Side-chain choices in an antibody against a bacterial association-domain protein

A helical phenylalanine, touched by both chains of the starting antibody, marked the binding site on a calcium/calmodulin-dependent protein kinase II association-domain-containing protein from the Terrabacteria group. All structures and binding outcomes described here were computed, and none was measured in an assay.

Target sequence: MANNPGTTEEEIWNTLHRHLHSVFSRDVATYKATTGEDLSLYEWFITPHRQDGLDFHFFMIKHGWAGTDANFRYDLWEPRLQLYGTPGAETTAVVSYTFMLSVATADETITHRQHNESRVLIKGEHGWQIVHVHKSPSWAAPYQAG

Starting antibody Fv: VH: QVQLQESGPGLVKPSETLSLTCTVSGFITSEDYFHWVRQAPGKGLEWLGVIFKSGYTQYNTPFTSRLTISVDTSKNQFSLKLSSVTAADTAVYYCARSDIEDGAHWGQGTLVTVSS VL: EIVLTQSPDFQSVTPKEKVTITCRASQSVSKNLHWYQQKPDQSPKLLIKHVSTLESGIPSRFSGSGSGTDFTLTINSLEAEDAATYYCQQEKGLPMTFGQGTKLEIK

This is the structural model for those sequences.
């Protein structure tokens, strides 16, 4: 392994943060490097249907659709990492967290958005890549028992 | 060098489906995206929708119930079907291609007349 | 939907003069704005992409400027073959939209 391996956990979180930052900075090259070509994604606030592949995401990132032109920060709340495979040679990871985005608009108003995310990453000869993303609302459950 | 050629019937009866094909010569990558745009006689340009190589589409809001855009990558073709046409759908229909540099390069267009 | 409003709708101009066409967006389109030229009975032709980048093969008398909501196409020293209708287009949002067009005629 010629990669920069602190721990497997550090490598996975670094890949995720590079990936997330690439969306908001319009960095298509980094997005492509951290994402599997066979990506599947559910992102309800864009479309209710599963999105497959990268071509629409390249368009969204390039045109600033996926992110914002304003100042922003994001935070991952209650992050969890699950590793699978032979200890020391793991091949699959699931990351879960509540994503919070804070944006300062042109009139200096700060707005906040949040939702839950889970992502599946796989390790190949090219490093860890995201291959599945699911986003869901974090503010209400649709079922009300009793 | 990529070229686009629209083909399809020039006359369509009201209430029927308008069907057009755009044939793309040259190499297509995952960074390309394809448009249908129309222009009614004497009027401006109206964007109908976009399709990506994966088959993902977005349609202009007035057309979401009547428009289908599809792609056949094995034939380097993408197509348009517009159902339930009326005289208001008479226009020159253009297909267009954008690459990673954005901006659209257009086919020559084909006039479709909706008349009984 | 992002509305693009061009000005003027029509202009009759003398050869060799400078022509300015404006495009105003109803909300910011950043730099995701392109200009097209359409001659009678022809398809539109890309002139300028991303506000100011001249497409290959387009004469240097064409230029573009602006950002955000206000954009300008300039033709320095108009030629007879520049008689056409000019459209701006945005790709910042969906649906992608065009301006209503500006028709230039030569006097």
């Amino acid at each position: 392994m010629a990669n920069n391996p602190g721990t497997t956990e550090e490598e996975i979180w670094n890949t995720l943060h590079r990936h997330l930052h690439s969306v908001f900075s319009r960095d298509v090259a980094t997005y492509k490097a951290t994402t599997g070509e066979d990506l599947s994604l559910y992102e309800w606030f864009i479309t209710p249907h599963r999105q497959d592949g990268l071509d629409f995401h390249f368009f969204m990132i390039k045109h600033g659709w996926a992110g914002t032109d304003a100042n922003f920060r994001y935070d991952l709340w209650e992050p969890r990492l699950q590793l699978y495979g032979t200890p020391g040679a793991e091949t699959t990871a699931v990351v879960s967290y509540t994503f919070m985005l804070s944006v300062a608009t042109a009139d200096e108003t700060i707005t906040h958005r949040q939702h839950n995310e889970s992502r599946v990453l796989i390790k190949g000869e090219h490093g860890w890549q995201i291959v599945h993303v699911h986003k869901s609302p974090s503010w209400a459950a649709p079922y009300q028992a009793g | 060098q990529v070229q686009l050629q629209e083909s399809g019937p020039g006359l369509v009866k009201p209430s029927e489906t308008l069907s057009l094909t755009c044939t793309v010569s040259g190499f297509i990558t995952s960074e390309d995206y394809f448009h249908w745009v129309r222009q009614a006689p004497g009027k401006g340009l109206e964007w109908l929708g976009v399709i990506f190589k994966s088959g993902y589409t977005q349609y202009n809001t007035p057309f979401t119930s009547r428009l289908t855009i599809s792609v056949d990558t094995s034939k380097n073709q993408f197509s348009l079907k517009l159902s339930s046409v009326t005289a208001a759908d008479t226009a020159v229909y253009y297909c267009a291609r954008s690459d990673i540099e954005d901006g659209a390069h257009w086919g020559q267009g084909t006039l479709v007349t909706v008349s009984s | 939907e992002i509305v693009l409003t061009q000005s003027p709708d029509f202009q009759s101009v003398t050869p060799k003069e400078k022509v300015t066409i404006t495009c105003r967006a109803s909300q910011s389109v950043s730099k995701n704005l392109h200009w097209y030229q359409q001659k009678p009975d022809q398809s539109p032709k890309l002139l300028i992409k991303h506000v100011s980048t001249l497409e290959s093969g387009i004469p240097s008398r064409f230029s573009g400027s602006g950002s955000g909501t206000d954009f300008t196409l300039t033709i320095n020293s108009l030629e007879a073959e520049d008689a056409a209708t000019y459209y701006c287009q945005q790709e910042k949002g969906l649906p992608m939209t065009f301006g209503q067009g500006t028709k230039l005629e030569i006097k």

Numbering is sequential along each chain and follows no antibody scheme. The phenylalanine, target F59, lay against heavy-chain Y33 and F52 and light-chain M96. Target D55 formed hydrogen bonds with heavy-chain K53 and S54, and target H63 with light-chain N32 and E91. Each step made one mutation in the running best and was compared with it.

(1) Light-chain N32S, in CDR-L1, was predicted to strengthen binding. The asparagine had hydrogen-bonded to the backbone of target H63, whereas serine bonded to its side chain. Heavy-chain I100 gained contacts with target V28 and H63, although light-chain K92 and L94 lost theirs with target W65. The smaller side chain may have let the histidine settle between the chains. This variant became the running best.

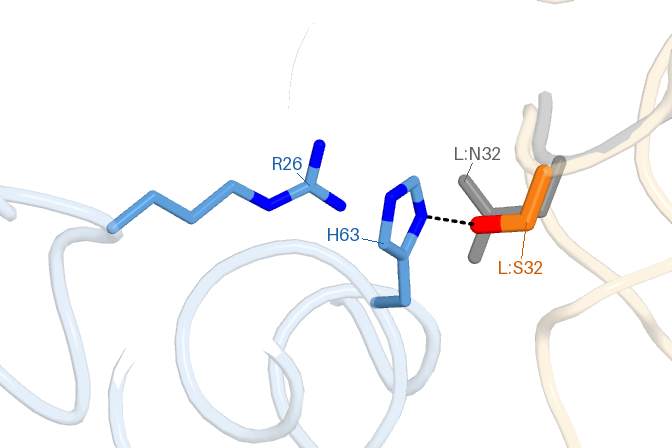
Light-chain N32S beside target R26 and H63, with the old side chain gray, the new one orange and the target residues blue. Throughout, dashed lines are the polar contacts of just the one model drawn; some don't hold up in repeat predictions, and the text doesn't count them.

(2) With light-chain E91L, in CDR-L3, the modelled interaction got weaker. Glutamate had both rested against target H63 and hydrogen-bonded to it, and leucine kept only the packing. Heavy-chain I100 also lost its backbone bond to that histidine. New salt bridges elsewhere did not compensate, suggesting that the histidine needed a polar partner. E91 was retained.

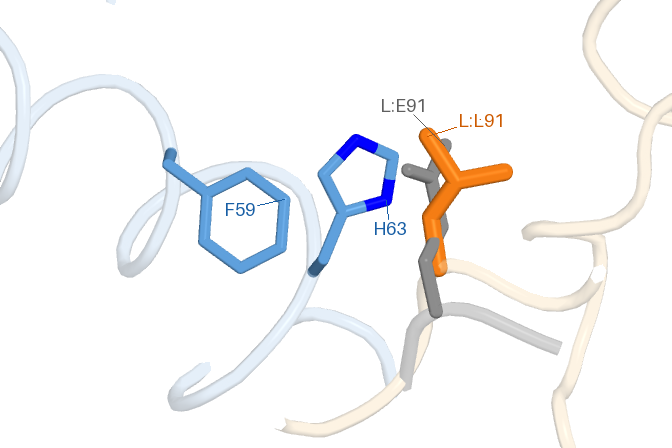
Light-chain E91L with target F59 and H63.

(3) Light-chain S30R, in CDR-L1, brought a large predicted loss. Serine had formed a hydrogen bond with target D69. Arginine might seem a natural partner for an aspartate, but the variant could not be placed reliably on the target, so no contacts explained the result. Serine stayed.

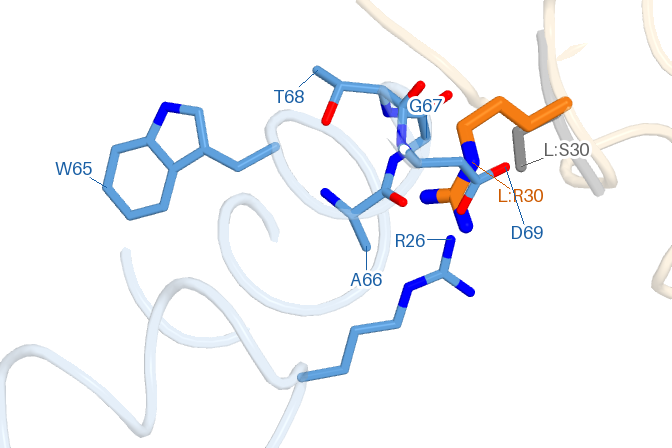
Light-chain S30R, laid onto the earlier design's pose, near target R26 and W65 through D69.

(4) Predicted affinity was lower with heavy-chain S30P, in CDR-H1. Serine had touched target D55 and F58, while proline touched only F58, and the backbone bond from heavy-chain I100 to target H63 disappeared. Proline restricts the backbone and offers no polar side chain, either of which may have suited this loop poorly. The mutation was dropped.

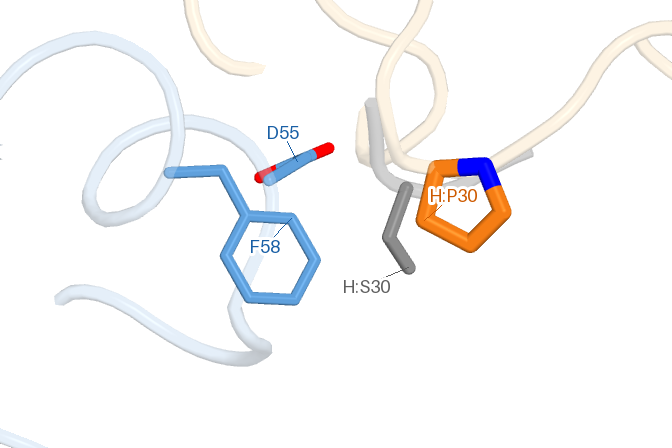
Heavy-chain S30P with target D55 and F58.

(5) Heavy-chain I100L, in CDR-H3, was far inferior by the score. Isoleucine had nestled against target V28, F58 and K62, with its backbone bonded to H63. Leucine still met V28 and F58, but its backbone bond moved to K62. The salt bridge from heavy-chain E101 to target K62 gave way to one from heavy-chain D102, and light-chain S32 lost its bond to target H63. Moving a single methyl branch apparently rearranged the loop's contacts, and I100 was kept.

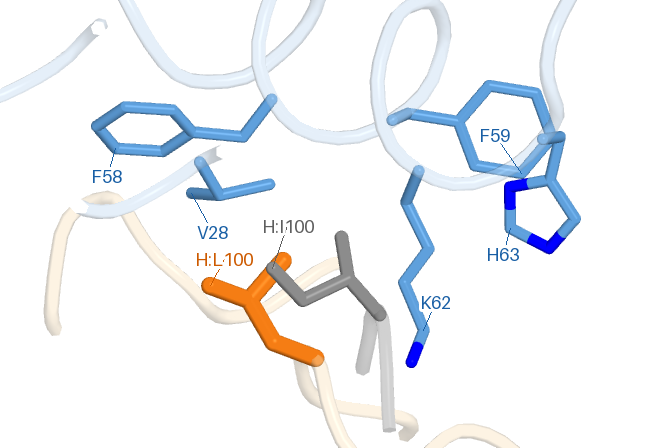
Heavy-chain I100L among target V28, F58, F59, K62 and H63.

(6) Light-chain M96L, in CDR-L3, was predicted to weaken binding greatly. Methionine had lain against target F59, but the leucine variant gave no dependable binding geometry. A flexible, unbranched side chain may fit that ring better, although this remained conjecture. The running best was unchanged.

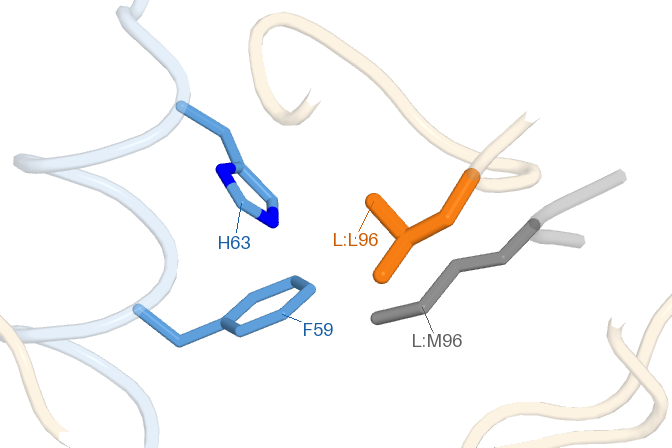
Light-chain M96L with target F59 and H63.

(7) Light-chain K31D, in CDR-L1, produced a predicted gain. Lysine had made no lasting contact with the target, whereas aspartate formed a salt bridge with target R26. Light-chain K92 also gained a hydrogen bond to the backbone of target A66, while heavy-chain Y56 left target T47. Placing a negative charge beside the arginine was the likely benefit, and D31 was carried forward.

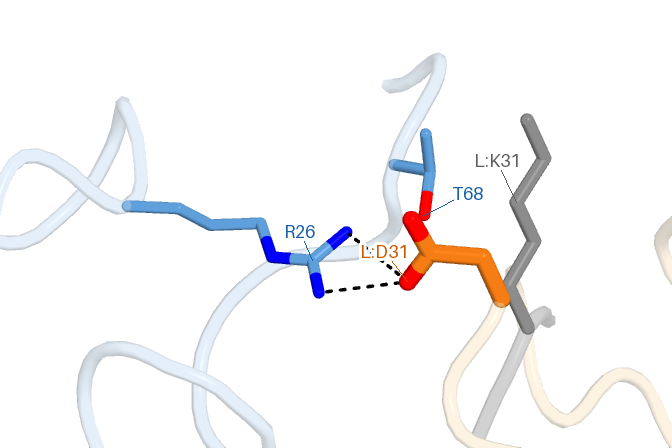
Light-chain K31D with target R26 and T68.

(8) The modelled interaction got weaker with light-chain L94V, in CDR-L3. In the running best, leucine reached target F59, but the shorter valine only grazed target W65. Hydrogen bonds from light-chain E91 to target H63 and from light-chain K92 to target A66 were lost too. Leucine's reach probably helped seat the whole loop, and it was retained.

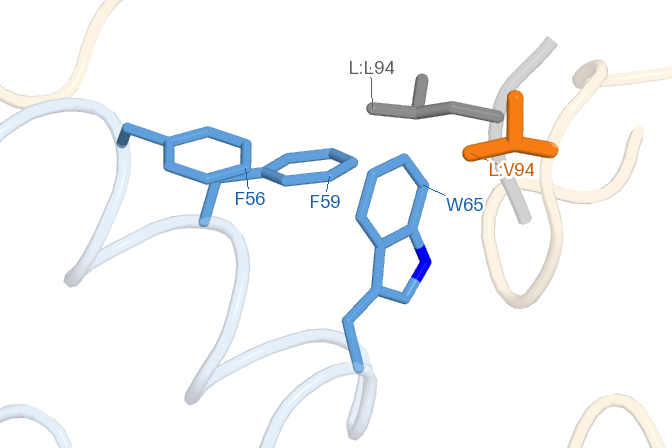
Light-chain L94V with target F56, F59 and W65.

(9) Heavy-chain I100Q gave much lower predicted affinity. Glutamine surrendered the packing against target V28, F58 and K62, leaving a backbone hydrogen bond to K62. The antibody shifted, and heavy-chain S30 came away from target D55 and F58. Together with step 5, this suggested that the patch favored both the nonpolar character and the particular shape of isoleucine, which stayed in place.

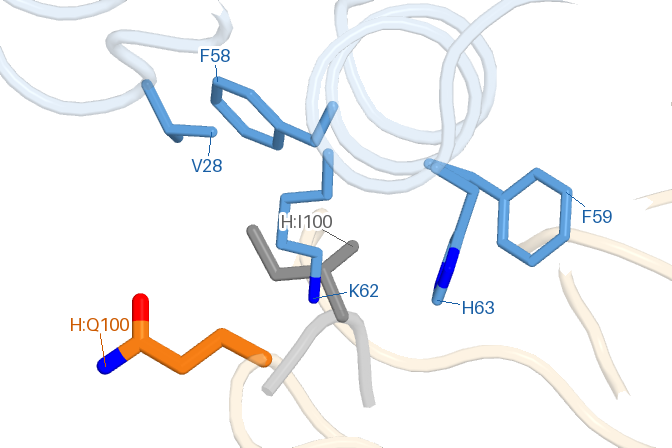
Heavy-chain I100Q among target V28, F58, F59, K62 and H63.

(10) Heavy-chain S30D was superior by the score. Like serine, aspartate touched target D55 and F58, but it also put a negative charge close to D55, which would ordinarily be unfavorable. Heavy-chain Y56 regained its contact with target T47 and may have helped, though the local contacts did not explain the improvement. D30 joined the running best.

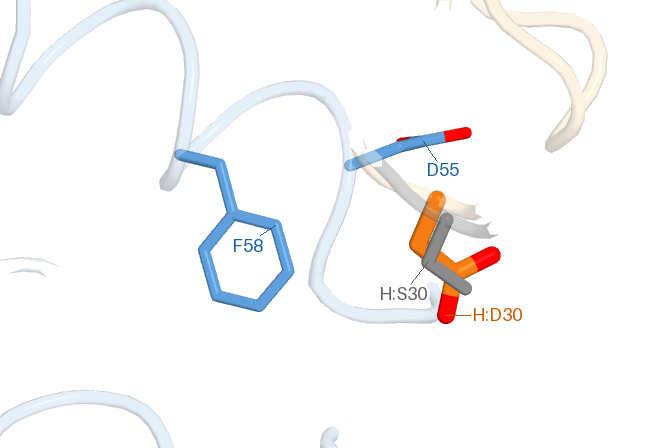
Heavy-chain S30D with target D55 and F58.

(11) Light-chain K92N, in CDR-L3, led to a predicted loss. Lysine had by now been hydrogen-bonding to the backbone of target G64, and asparagine bonded to the backbone of H63 instead, with no changes elsewhere. The longer side chain may have reached the target loop more comfortably. Lysine was kept.

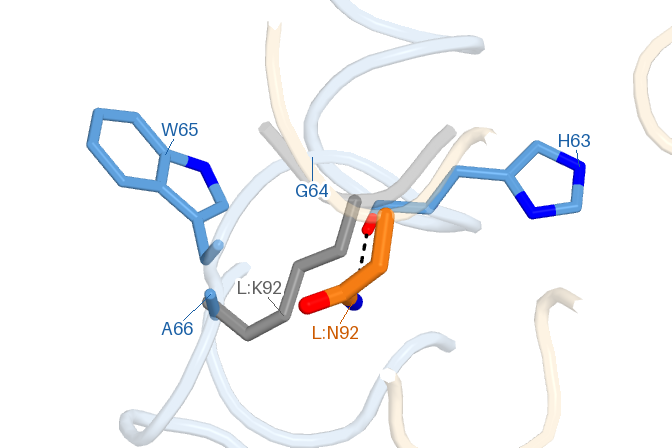
Light-chain K92N with target H63, G64, W65 and A66.

(12) With heavy-chain Y33F, in CDR-H1, the modelled interaction got much weaker. The ring still met target F59 and now touched F58 as well, but the antibody moved, breaking the heavy-chain I100 bond to target H63 and the heavy-chain E101 salt bridge to target K62. The tyrosine hydroxyl had shown no bond to the target, so any role in positioning the loops could only be inferred. Y33 remained.

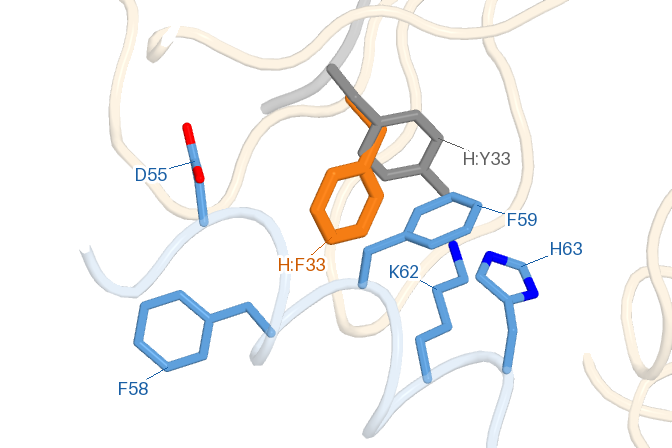
Heavy-chain Y33F with target D55, F58, F59, K62 and H63.

(13) Heavy-chain Y56D, in CDR-H2, caused a large predicted loss. Tyrosine had spanned target T47 and F56, while aspartate touched only F56. The antibody slid into a position that brought heavy-chain V50 and Q58 onto the target but pulled heavy-chain D30 off target D55 and F58. A small charged group was probably a poor substitute for a ring on this largely nonpolar surface, and the mutation was discarded.

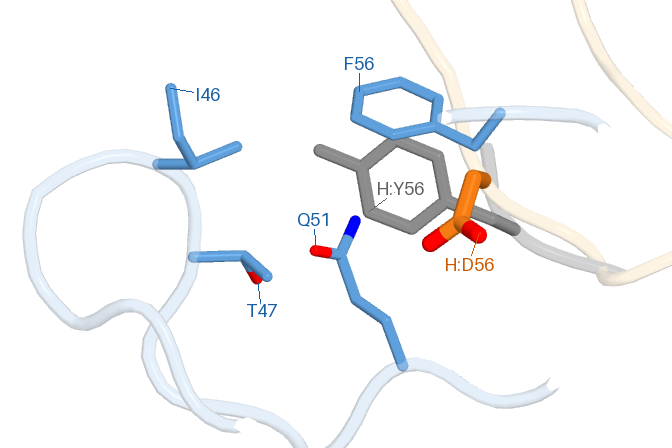
Heavy-chain Y56D with target I46, T47, Q51 and F56.

(14) Light-chain S32F was predicted to weaken binding sharply. Phenylalanine spread across target R26, K62 and H63 but could not reproduce serine's hydrogen bond. Target H63 also lost its bonds to the heavy-chain I100 backbone and the light-chain E91 side chain, and new backbone bonds involving CDR-L3 did not make up the difference. As in step 1, a small polar residue seemed to fit best, and S32 was retained.

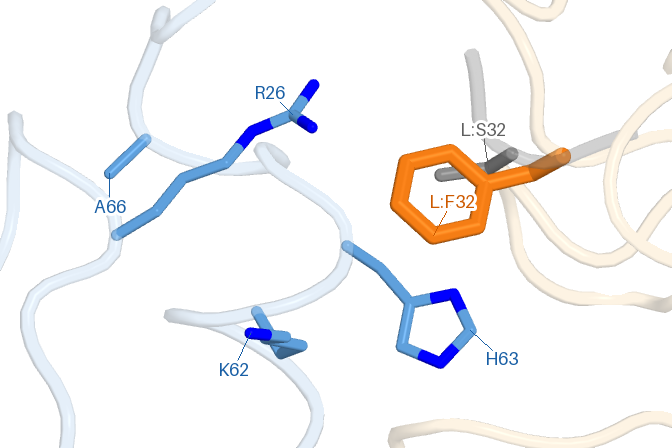
Light-chain S32F with target R26, K62, H63 and A66.

The overall best design, reached in step 10, combined heavy-chain S30D with light-chain K31D/N32S. Its predicted affinity was far higher than that of the start, and its interface was modelled with confidence.

Final antibody Fv: VH: QVQLQESGPGLVKPSETLSLTCTVSGFITDEDYFHWVRQAPGKGLEWLGVIFKSGYTQYNTPFTSRLTISVDTSKNQFSLKLSSVTAADTAVYYCARSDIEDGAHWGQGTLVTVSS VL: EIVLTQSPDFQSVTPKEKVTITCRASQSVSDSLHWYQQKPDQSPKLLIKHVSTLESGIPSRFSGSGSGTDFTLTINSLEAEDAATYYCQQEKGLPMTFGQGTKLEIK

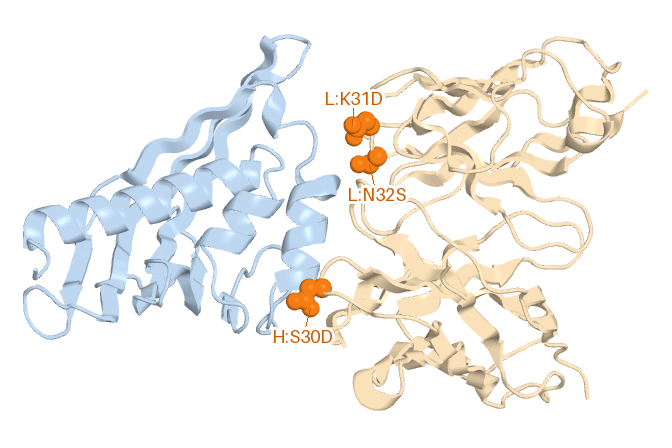
The whole final complex, with the target pale blue, the antibody pale orange and the side chains that differ from the start as orange spheres.

Against this target, the predictions favored closely fitted nonpolar contacts around the helical phenylalanines. Heavy-chain Y33 and F52 and light-chain L94 and M96 covered target F59, heavy-chain Y56 spanned target T47 and F56, and heavy-chain I100 lay against target V28 and F58. Around this core they favored polar partners: small light-chain S32 and acidic light-chain E91 for target H63, an aspartate at light-chain 31 for target R26, and a long lysine at light-chain 92 for the nearby target backbone. Aspartate was also preferred at heavy-chain 30, despite the neighboring like charge. Heavy-chain K53 and S54 bonded to target D55 and heavy-chain E101 paired with target K62, although these, like heavy-chain F52, were never varied. The predictions disfavored nonpolar replacements for the histidine's partners, proline at heavy-chain 30, arginine at light-chain 30, and every tested change to the core, even those as conservative as isoleucine to leucine or tyrosine to phenylalanine.